Student: A phenylalanine at the end of a helix stands out in this site on the target, the transcription antitermination protein NusB from Alphaproteobacteria. Our starting design is a 79-residue minibinder with two helices.

Target: MFKDDRTKKRNRLMSISNSRSLSRLAAVQTLYQYDFNEKMNLKELKSINNMEISEIYEIIKKFNCGIEEFKGLKLDKDWFLKLVNSVSNNKNNIDSILEGFFNEDWSIERMDHTLINILRCAYIEFKDFSKTPSKVIINEYTNIAASFFNRTEVNFVNGVLDKVSMSLKK

Starting binder: QSERERLLEEEMRKIQERYEEVKRRFEAYRRRLLAADDDDDDDDDDDDAEEAELDERRMEAALVHYKFLMDQMEKAMRQ

Predicted structure:
Amino acid sequence: MFKDDRTKKRNRLMSISNSRSLSRLAAVQTLYQYDFNEKMNLKELKSINNMEISEIYEIIKKFNCGIEEFKGLKLDKDWFLKLVNSVSNNKNNIDSILEGFFNEDWSIERMDHTLINILRCAYIEFKDFSKTPSKVIINEYTNIAASFFNRTEVNFVNGVLDKVSMSLKK
Amino acid sequence: QSERERLLEEEMRKIQERYEEVKRRFEAYRRRLLAADDDDDDDDDDDDAEEAELDERRMEAALVHYKFLMDQMEKAMRQ
Repeated sequence: MFKDDRTKKRNRLMSISNSRSLSRLAAVQTLYQYDFNEKMNLKELKSINNMEISEIYEIIKKFNCGIEEFKGLKLDKDWFLKLVNSVSNNKNNIDSILEGFFNEDWSIERMDHTLINILRCAYIEFKDFSKTPSKVIINEYTNIAASFFNRTEVNFVNGVLDKVSMSLKK
Repeated sequence: QSERERLLEEEMRKIQERYEEVKRRFEAYRRRLLAADDDDDDDDDDDDAEEAELDERRMEAALVHYKFLMDQMEKAMRQ
């Protein structure tokens, strides 16, 4: 329960009460799983474009099953599916655009697939989700990167997303 | 076959390393949380504590996901 300290409760409400933050994390993890399945030629999951709502819920439930605060949260399935499908349908184009913002130390082919999918999701949110402010997008995906990676990768994500945000402003 | 097995072993090692790194950060965060809280009410360190608490929930979800992926790889390695 979250009733032990006003500061902790306030912080948890900022992070956990936002179902979009959880949906972003779930989208990154789902796309990683599909990249892994393609790489290993495993046919355990249907194509993302053909997934049924019940299958999406089971994927999200698996990612959330050990976390008490995820119980009872309503995930916006349509928002989640729009994000995941937009990335999946456009991966090669997204990757080509993203590599234009990297320095020579980084390449999509050598990059961890969780890191790649953080960038892909953020790019699609910048491009196709007009109601989400750019600063929110950068903050949300940088925070996801901080959960998986060290400061080098986190700084890289922040720098790339800042450039992407500036490139897409017109 | 041998190429596929090598690829699976490499991916397993990468996920295991990420899992252990996230697990270390998660356990360090929990030790700090349990060490107390107190009234440190006059300064800026509250912003850093807020970021750490936000990260806790995402780290837990990442650990659950990595564990799931490692289980999937073990099944795939058995064929």

Tutor: That is target Phe148, and both binder helices touch it. All structures and outcomes here are computed predictions, plausible but unverified by measurement.

Student: Is Ala61→Ile + Val64→Ala + His65→Phe predicted to bind more weakly than the starting design, or more strongly?

Tutor: Probably neither, so the start remains our working design. In a shifted pose, Phe65 keeps histidine's contacts with target Gln29 and Phe63 and adds Phe148, but Ala64 only grazes Phe63, where valine packed. Gain and loss may cancel.

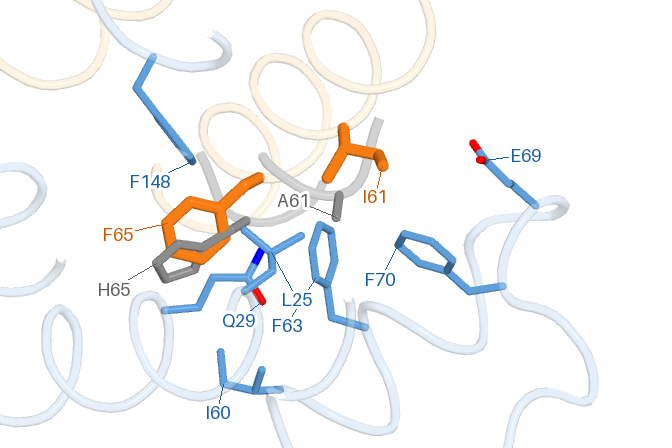
His65→Phe and Ala61→Ile near target Leu25, Gln29, Phe63 and Phe148, with old side chains gray, new ones orange and target residues blue. Each close-up shows one of several predicted models, with close polar atoms joined by dashes; the discussion ignores those that don't recur across predictions.

Student: Which better describes His65→Ser + Gln72→Lys in the model, a stronger binder or a weaker one?

Tutor: A weaker one, by prediction, with no reliable pose. Serine lacks the ring that lay against target Gln29 and Phe63, while lysine replaces a hydrogen-bond partner of target Glu44. Either could be responsible.

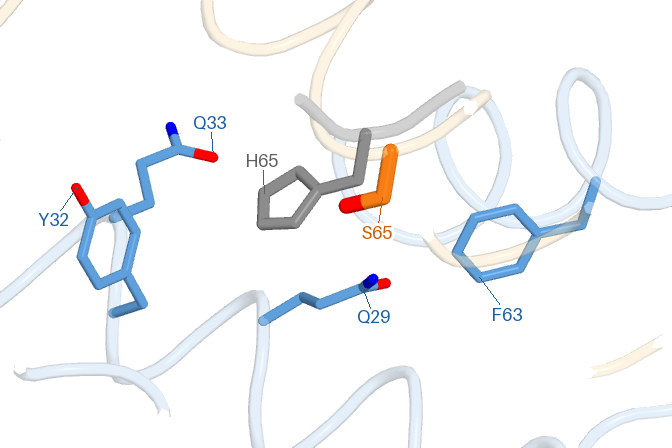
His65→Ser near target Gln29, Tyr32 and Phe63.

Student: Is Leu69→Tyr beneficial, detrimental or neutral?

Tutor: Highly beneficial in the model, and it enters the working design. Leucine touched target Tyr32. As the pose adjusts, tyrosine also reaches Phe36 and Gln33, hydrogen-bonding to the latter. A ring with a polar tip seems well suited to this mixed aromatic and polar surface.

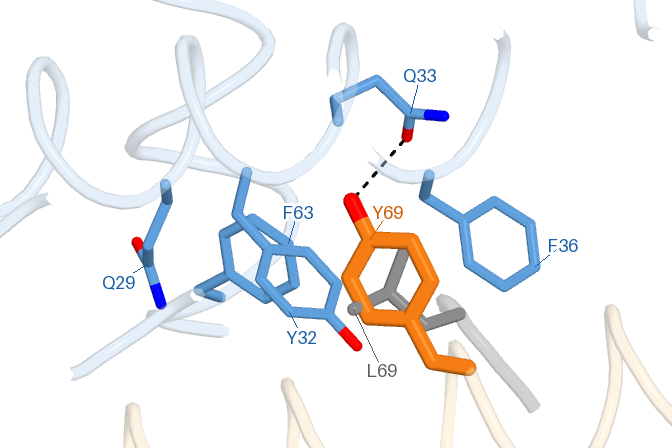
Leu69→Tyr among target Tyr32, Gln33 and Phe36.

Student: Would Val64→Ala + His65→Leu weaken predicted binding or strengthen it?

Tutor: Weaken it greatly, most likely, and no pose can be trusted. Val64 packed against target Phe63, and His65 against Tyr32, Phe63 and Phe148. Ala64 was tolerated earlier beside Phe65, which suggests that position 65 needs a flat ring, though the background differed.

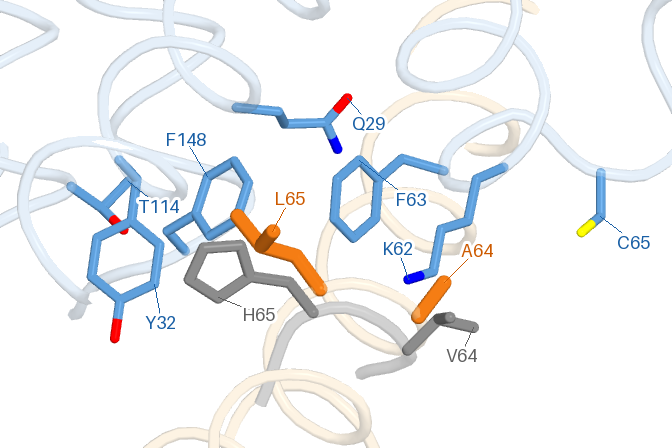
His65→Leu and Val64→Ala near target Tyr32, Phe63 and Phe148.

Student: Is Arg57→Glu + Gln72→Leu modelled as a stronger binder or a weaker one?

Tutor: A weaker one, the model says. Reversing the charge removes a salt bridge to target Glu69, while Leu72 meets target Phe36 as glutamine did. The pose moves and binder Tyr69 loses its hydrogen bond, but neither swap can be singled out.

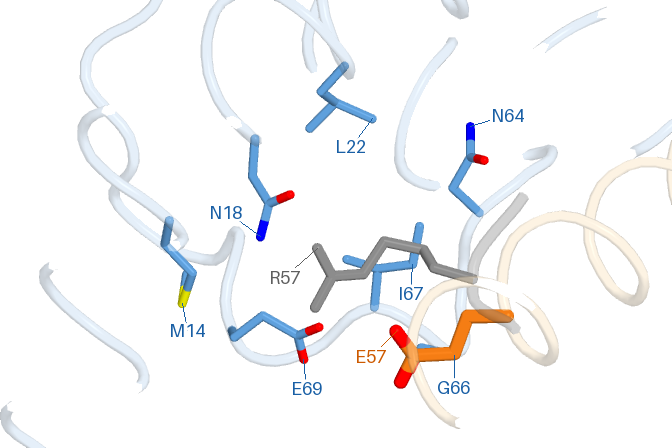
Arg57→Glu near target Asn64, Ile67 and Glu69.

Student: How would you label Glu60→Ala + Ala76→Leu?

Tutor: Beneficial, according to the prediction, and both swaps are kept. Neither old residue made steady contact in the working design. Ala60 merely brushes target Phe63, but Leu76 settles against Phe36, Met40 and Leu42. Covering that hydrophobic patch is the likelier cause, although the swaps come together.

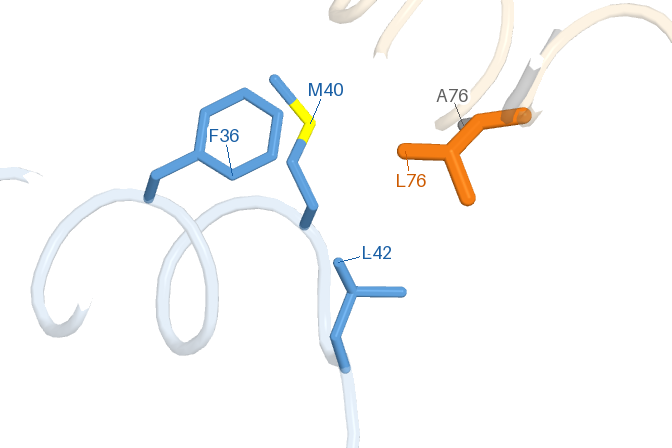
Ala76→Leu against target Phe36, Met40 and Leu42.

Student: Is Asp44→Ala + Ala61→Leu expected to bind less tightly, or more?

Tutor: Less tightly, by prediction. Binder position 44 is in the loop and makes no steady contact either way. Leu61 packs against target Leu25 and Phe148, yet binder His65 loses Phe63 and Arg57 loses its salt bridge. The added bulk may displace its neighbours.

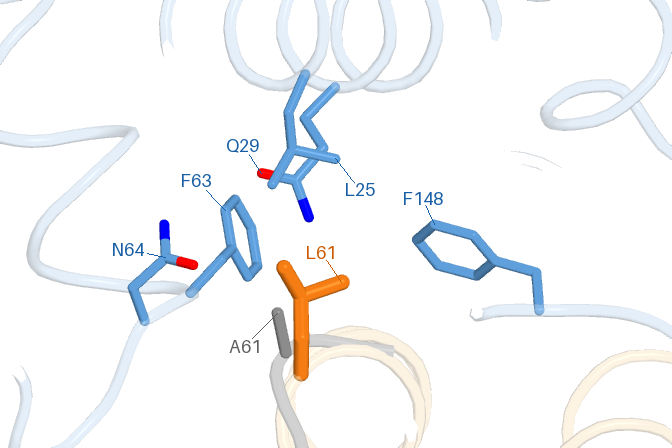
Ala61→Leu near target Leu25, Phe63 and Phe148.

Student: Does Arg25→Lys make a stronger binder in the model, or a weaker one?

Tutor: Neither, by prediction, so arginine stays. Both hydrogen-bond to the backbone of target Ala146 and Phe149. Carbonyls at a helix end welcome a positively charged donor, and apparently either will serve.

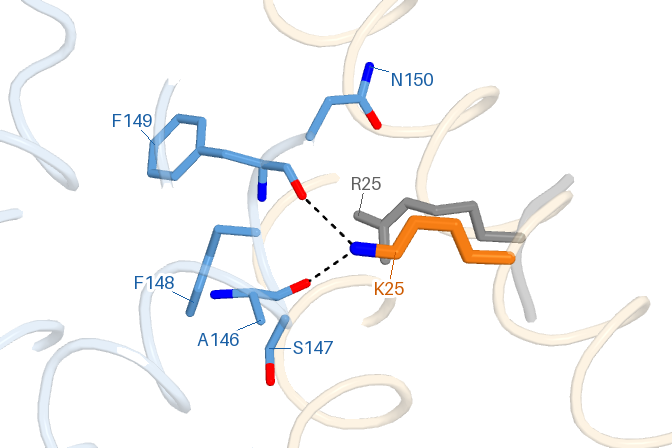
Arg25→Lys beside target Ala146, Ser147 and Phe149.

Student: Is Glu50→Tyr + Tyr66→Arg helpful, harmful or neutral?

Tutor: Very harmful in the model. Tyr66 packed against target Phe148 and hydrogen-bonded to its backbone, whereas arginine holds no steady contact. Tyr50 finds target Leu13, but the pose shifts and binder Val22 also leaves Phe148. Uncovering that ring probably outweighs the gain.

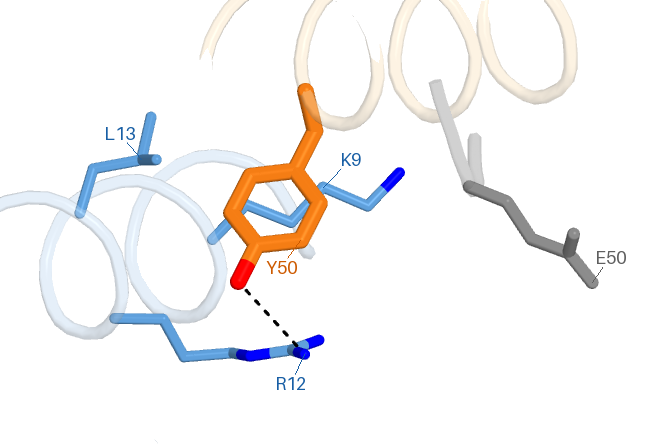
Glu50→Tyr near target Lys9, Arg12 and Leu13, with the old binder laid onto the new pose.

Student: Is Ala62→Phe predicted to bind more weakly or more strongly?

Tutor: Far more weakly in the model, with no dependable pose. Alanine sat directly against target Ser147 and Phe148, so there is presumably no room for a ring.

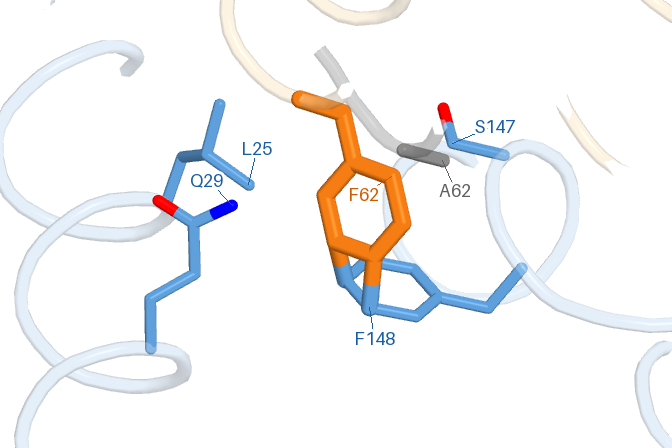
Ala62→Phe near target Leu25, Ser147 and Phe148.

Student: Which describes the predicted binding of Arg57→Trp, stronger or weaker?

Tutor: Neither; it is expected to bind about equally, and arginine stays. Tryptophan gives up the salt bridge to target Glu69 and packs against Leu22, Leu25 and Ile67. Hydrophobic contact seems able to replace the charge pair here.

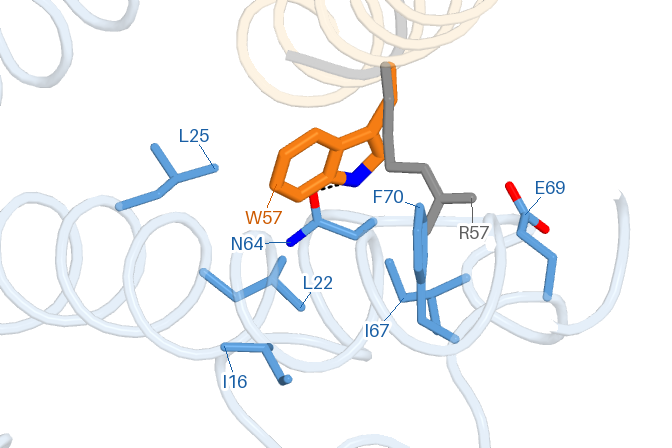
Arg57→Trp near target Leu22, Leu25, Ile67 and Glu69.

Student: What label fits Lys14→His + Glu21→Lys + Phe26→Tyr?

Tutor: Beneficial, by prediction, and all three join the working design. His14 packs against and hydrogen-bonds to target Asp112, where lysine had no steady partner. Lys21 loses glutamate's bond to target Asn150, and position 26 stays out of contact. Binder Arg18 also gains a bond to the backbone of Phe148. His14 is a plausible contributor, but no variant isolates it.

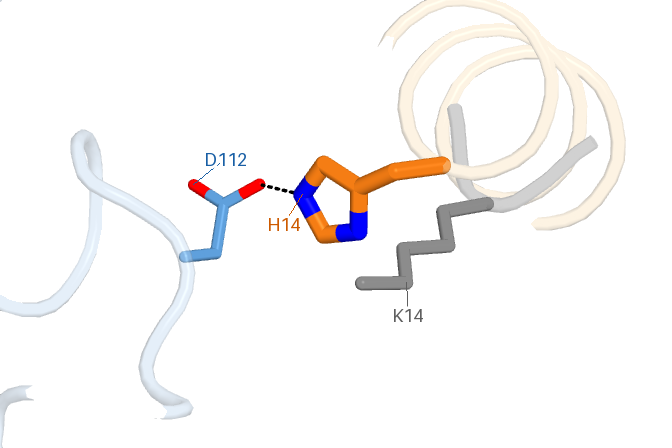
Lys14→His beside target Asp112.

Student: Would Leu54→Asp + Arg58→His + Phe68→Met make the computed binding weaker or stronger?

Tutor: Much weaker, most likely. Phe68 lay against target Lys62 and Phe63, and methionine keeps only Lys62. His58 packs against target Ser147, which arginine just grazed, while position 54 has no steady contact. Losing the aromatic pairing may matter, but the binder's first helix also loses contacts with target Met40 and Phe148.

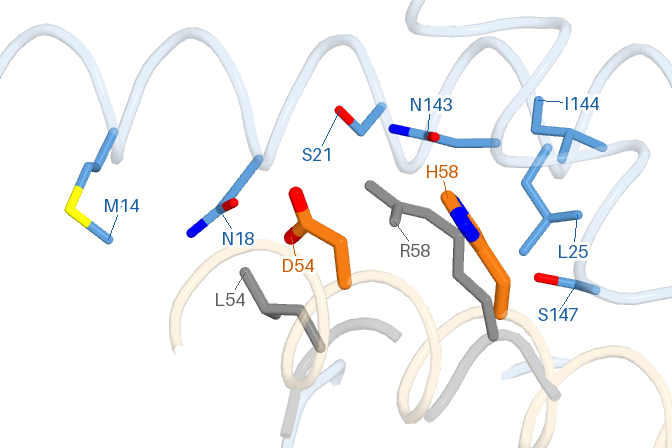
Arg58→His and Leu54→Asp near target Ser21, Asn143 and Ser147.

Student: Is the Asp37→Leu variant expected to be a stronger binder or a weaker one?

Tutor: A weaker one, as modelled. Neither side chain touches the target steadily. Binder Leu7 slips off target Met40, far from the swap, so the contacts offer no clear explanation.

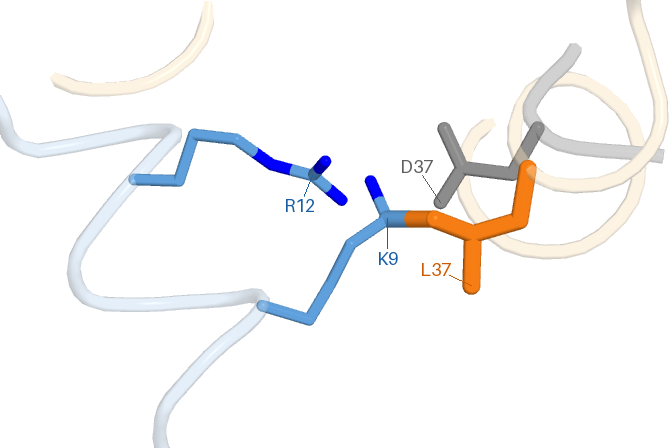
Asp37→Leu with target Lys9 and Arg12, the old binder laid onto the new pose.

Student: Is Ile15→Val + Asp42→Pro beneficial, detrimental or neutral?

Tutor: Detrimental, the model suggests. Ile15 lightly touched target Tyr32 and Phe36, and the shorter valine falls away. Binder Arg18 and Arg25 lose bonds to the backbone of target Phe148 and Ser147, respectively. Pro42 has no steady contact but could stiffen the binder's loop, so the cause is uncertain.

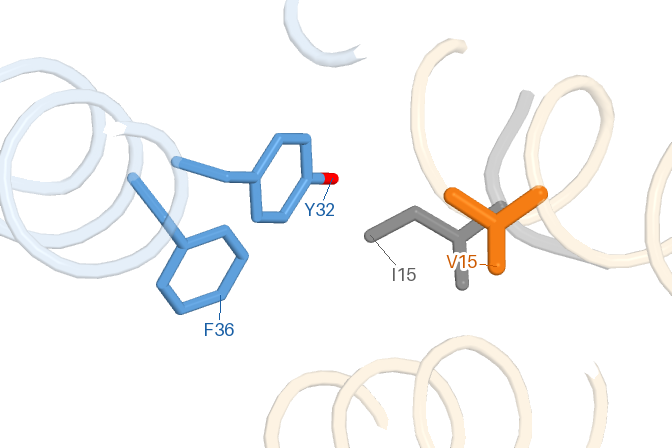
Ile15→Val near target Tyr32 and Phe36.

Student: Is Tyr29→Trp + Asp41→Asn expected to bind more weakly or more strongly?

Tutor: More weakly, the model predicts. Neither position makes steady contact before or after. Salt bridges to target Arg10 appear, but binder Tyr66 loses its hydrogen bonds to target Asp112 and Thr114. Any effect looks indirect.

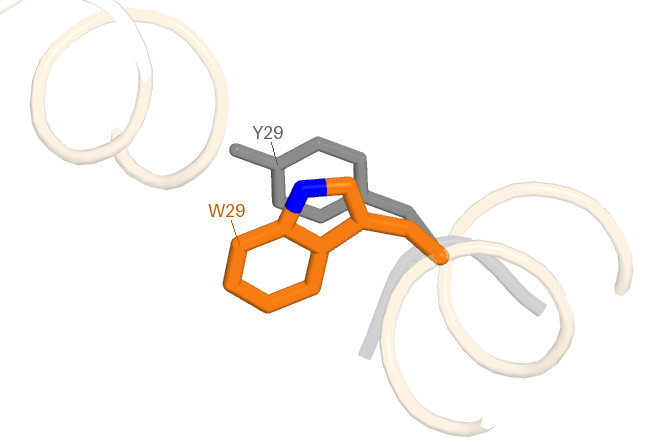
Tyr29→Trp, with no target residue close enough to be drawn.

Student: Which design comes out best overall?

Tutor: The one carrying Lys14→His + Glu21→Lys + Phe26→Tyr + Glu60→Ala + Leu69→Tyr + Ala76→Leu. It is predicted to bind far better than the start, with a confidently modelled interface.

Final binder: QSERERLLEEEMRHIQERYEKVKRRYEAYRRRLLAADDDDDDDDDDDDAEEAELDERRMAAALVHYKFYMDQMEKLMRQ

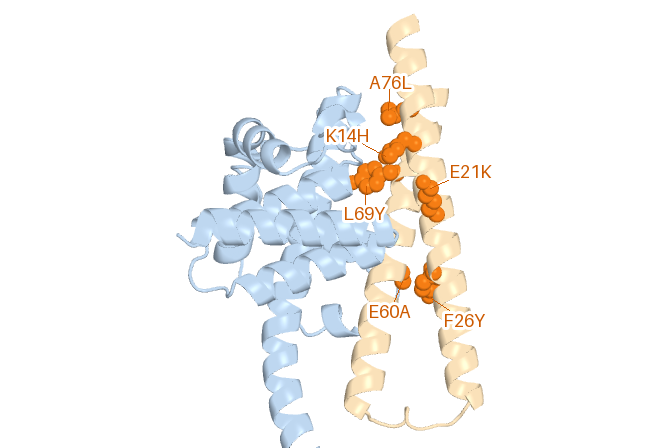
The whole final complex, with the target pale blue, the binder pale orange and side chains that differ from the start as orange spheres.

Student: So what does this target want from a binder?

Tutor: The predictions favor rings on the binder's second helix: His65 and Tyr66 against target Phe148, Phe68 against Phe63, and Tyr69 across Tyr32, Gln33 and Phe36. Tyr69 is the clearest single gain. They also favor a small residue at binder position 62 and a hydrophobic one at 76, covering target Phe36, Met40 and Leu42.

On the first helix, the favored design packs Val22 against target Phe148 and supplies hydrogen-bond donors: His14 for target Asp112, and Arg18 and Arg25 for the backbone around Phe148. Lysine also serves at binder position 25, as tryptophan does at 57.

Above all, avoid bulk at binder position 62. Variants that remove the rings at 65, 66 or 68 also fare poorly, though each carries other swaps. Treat positions outside the interface with care, since swaps there can lower predicted binding too.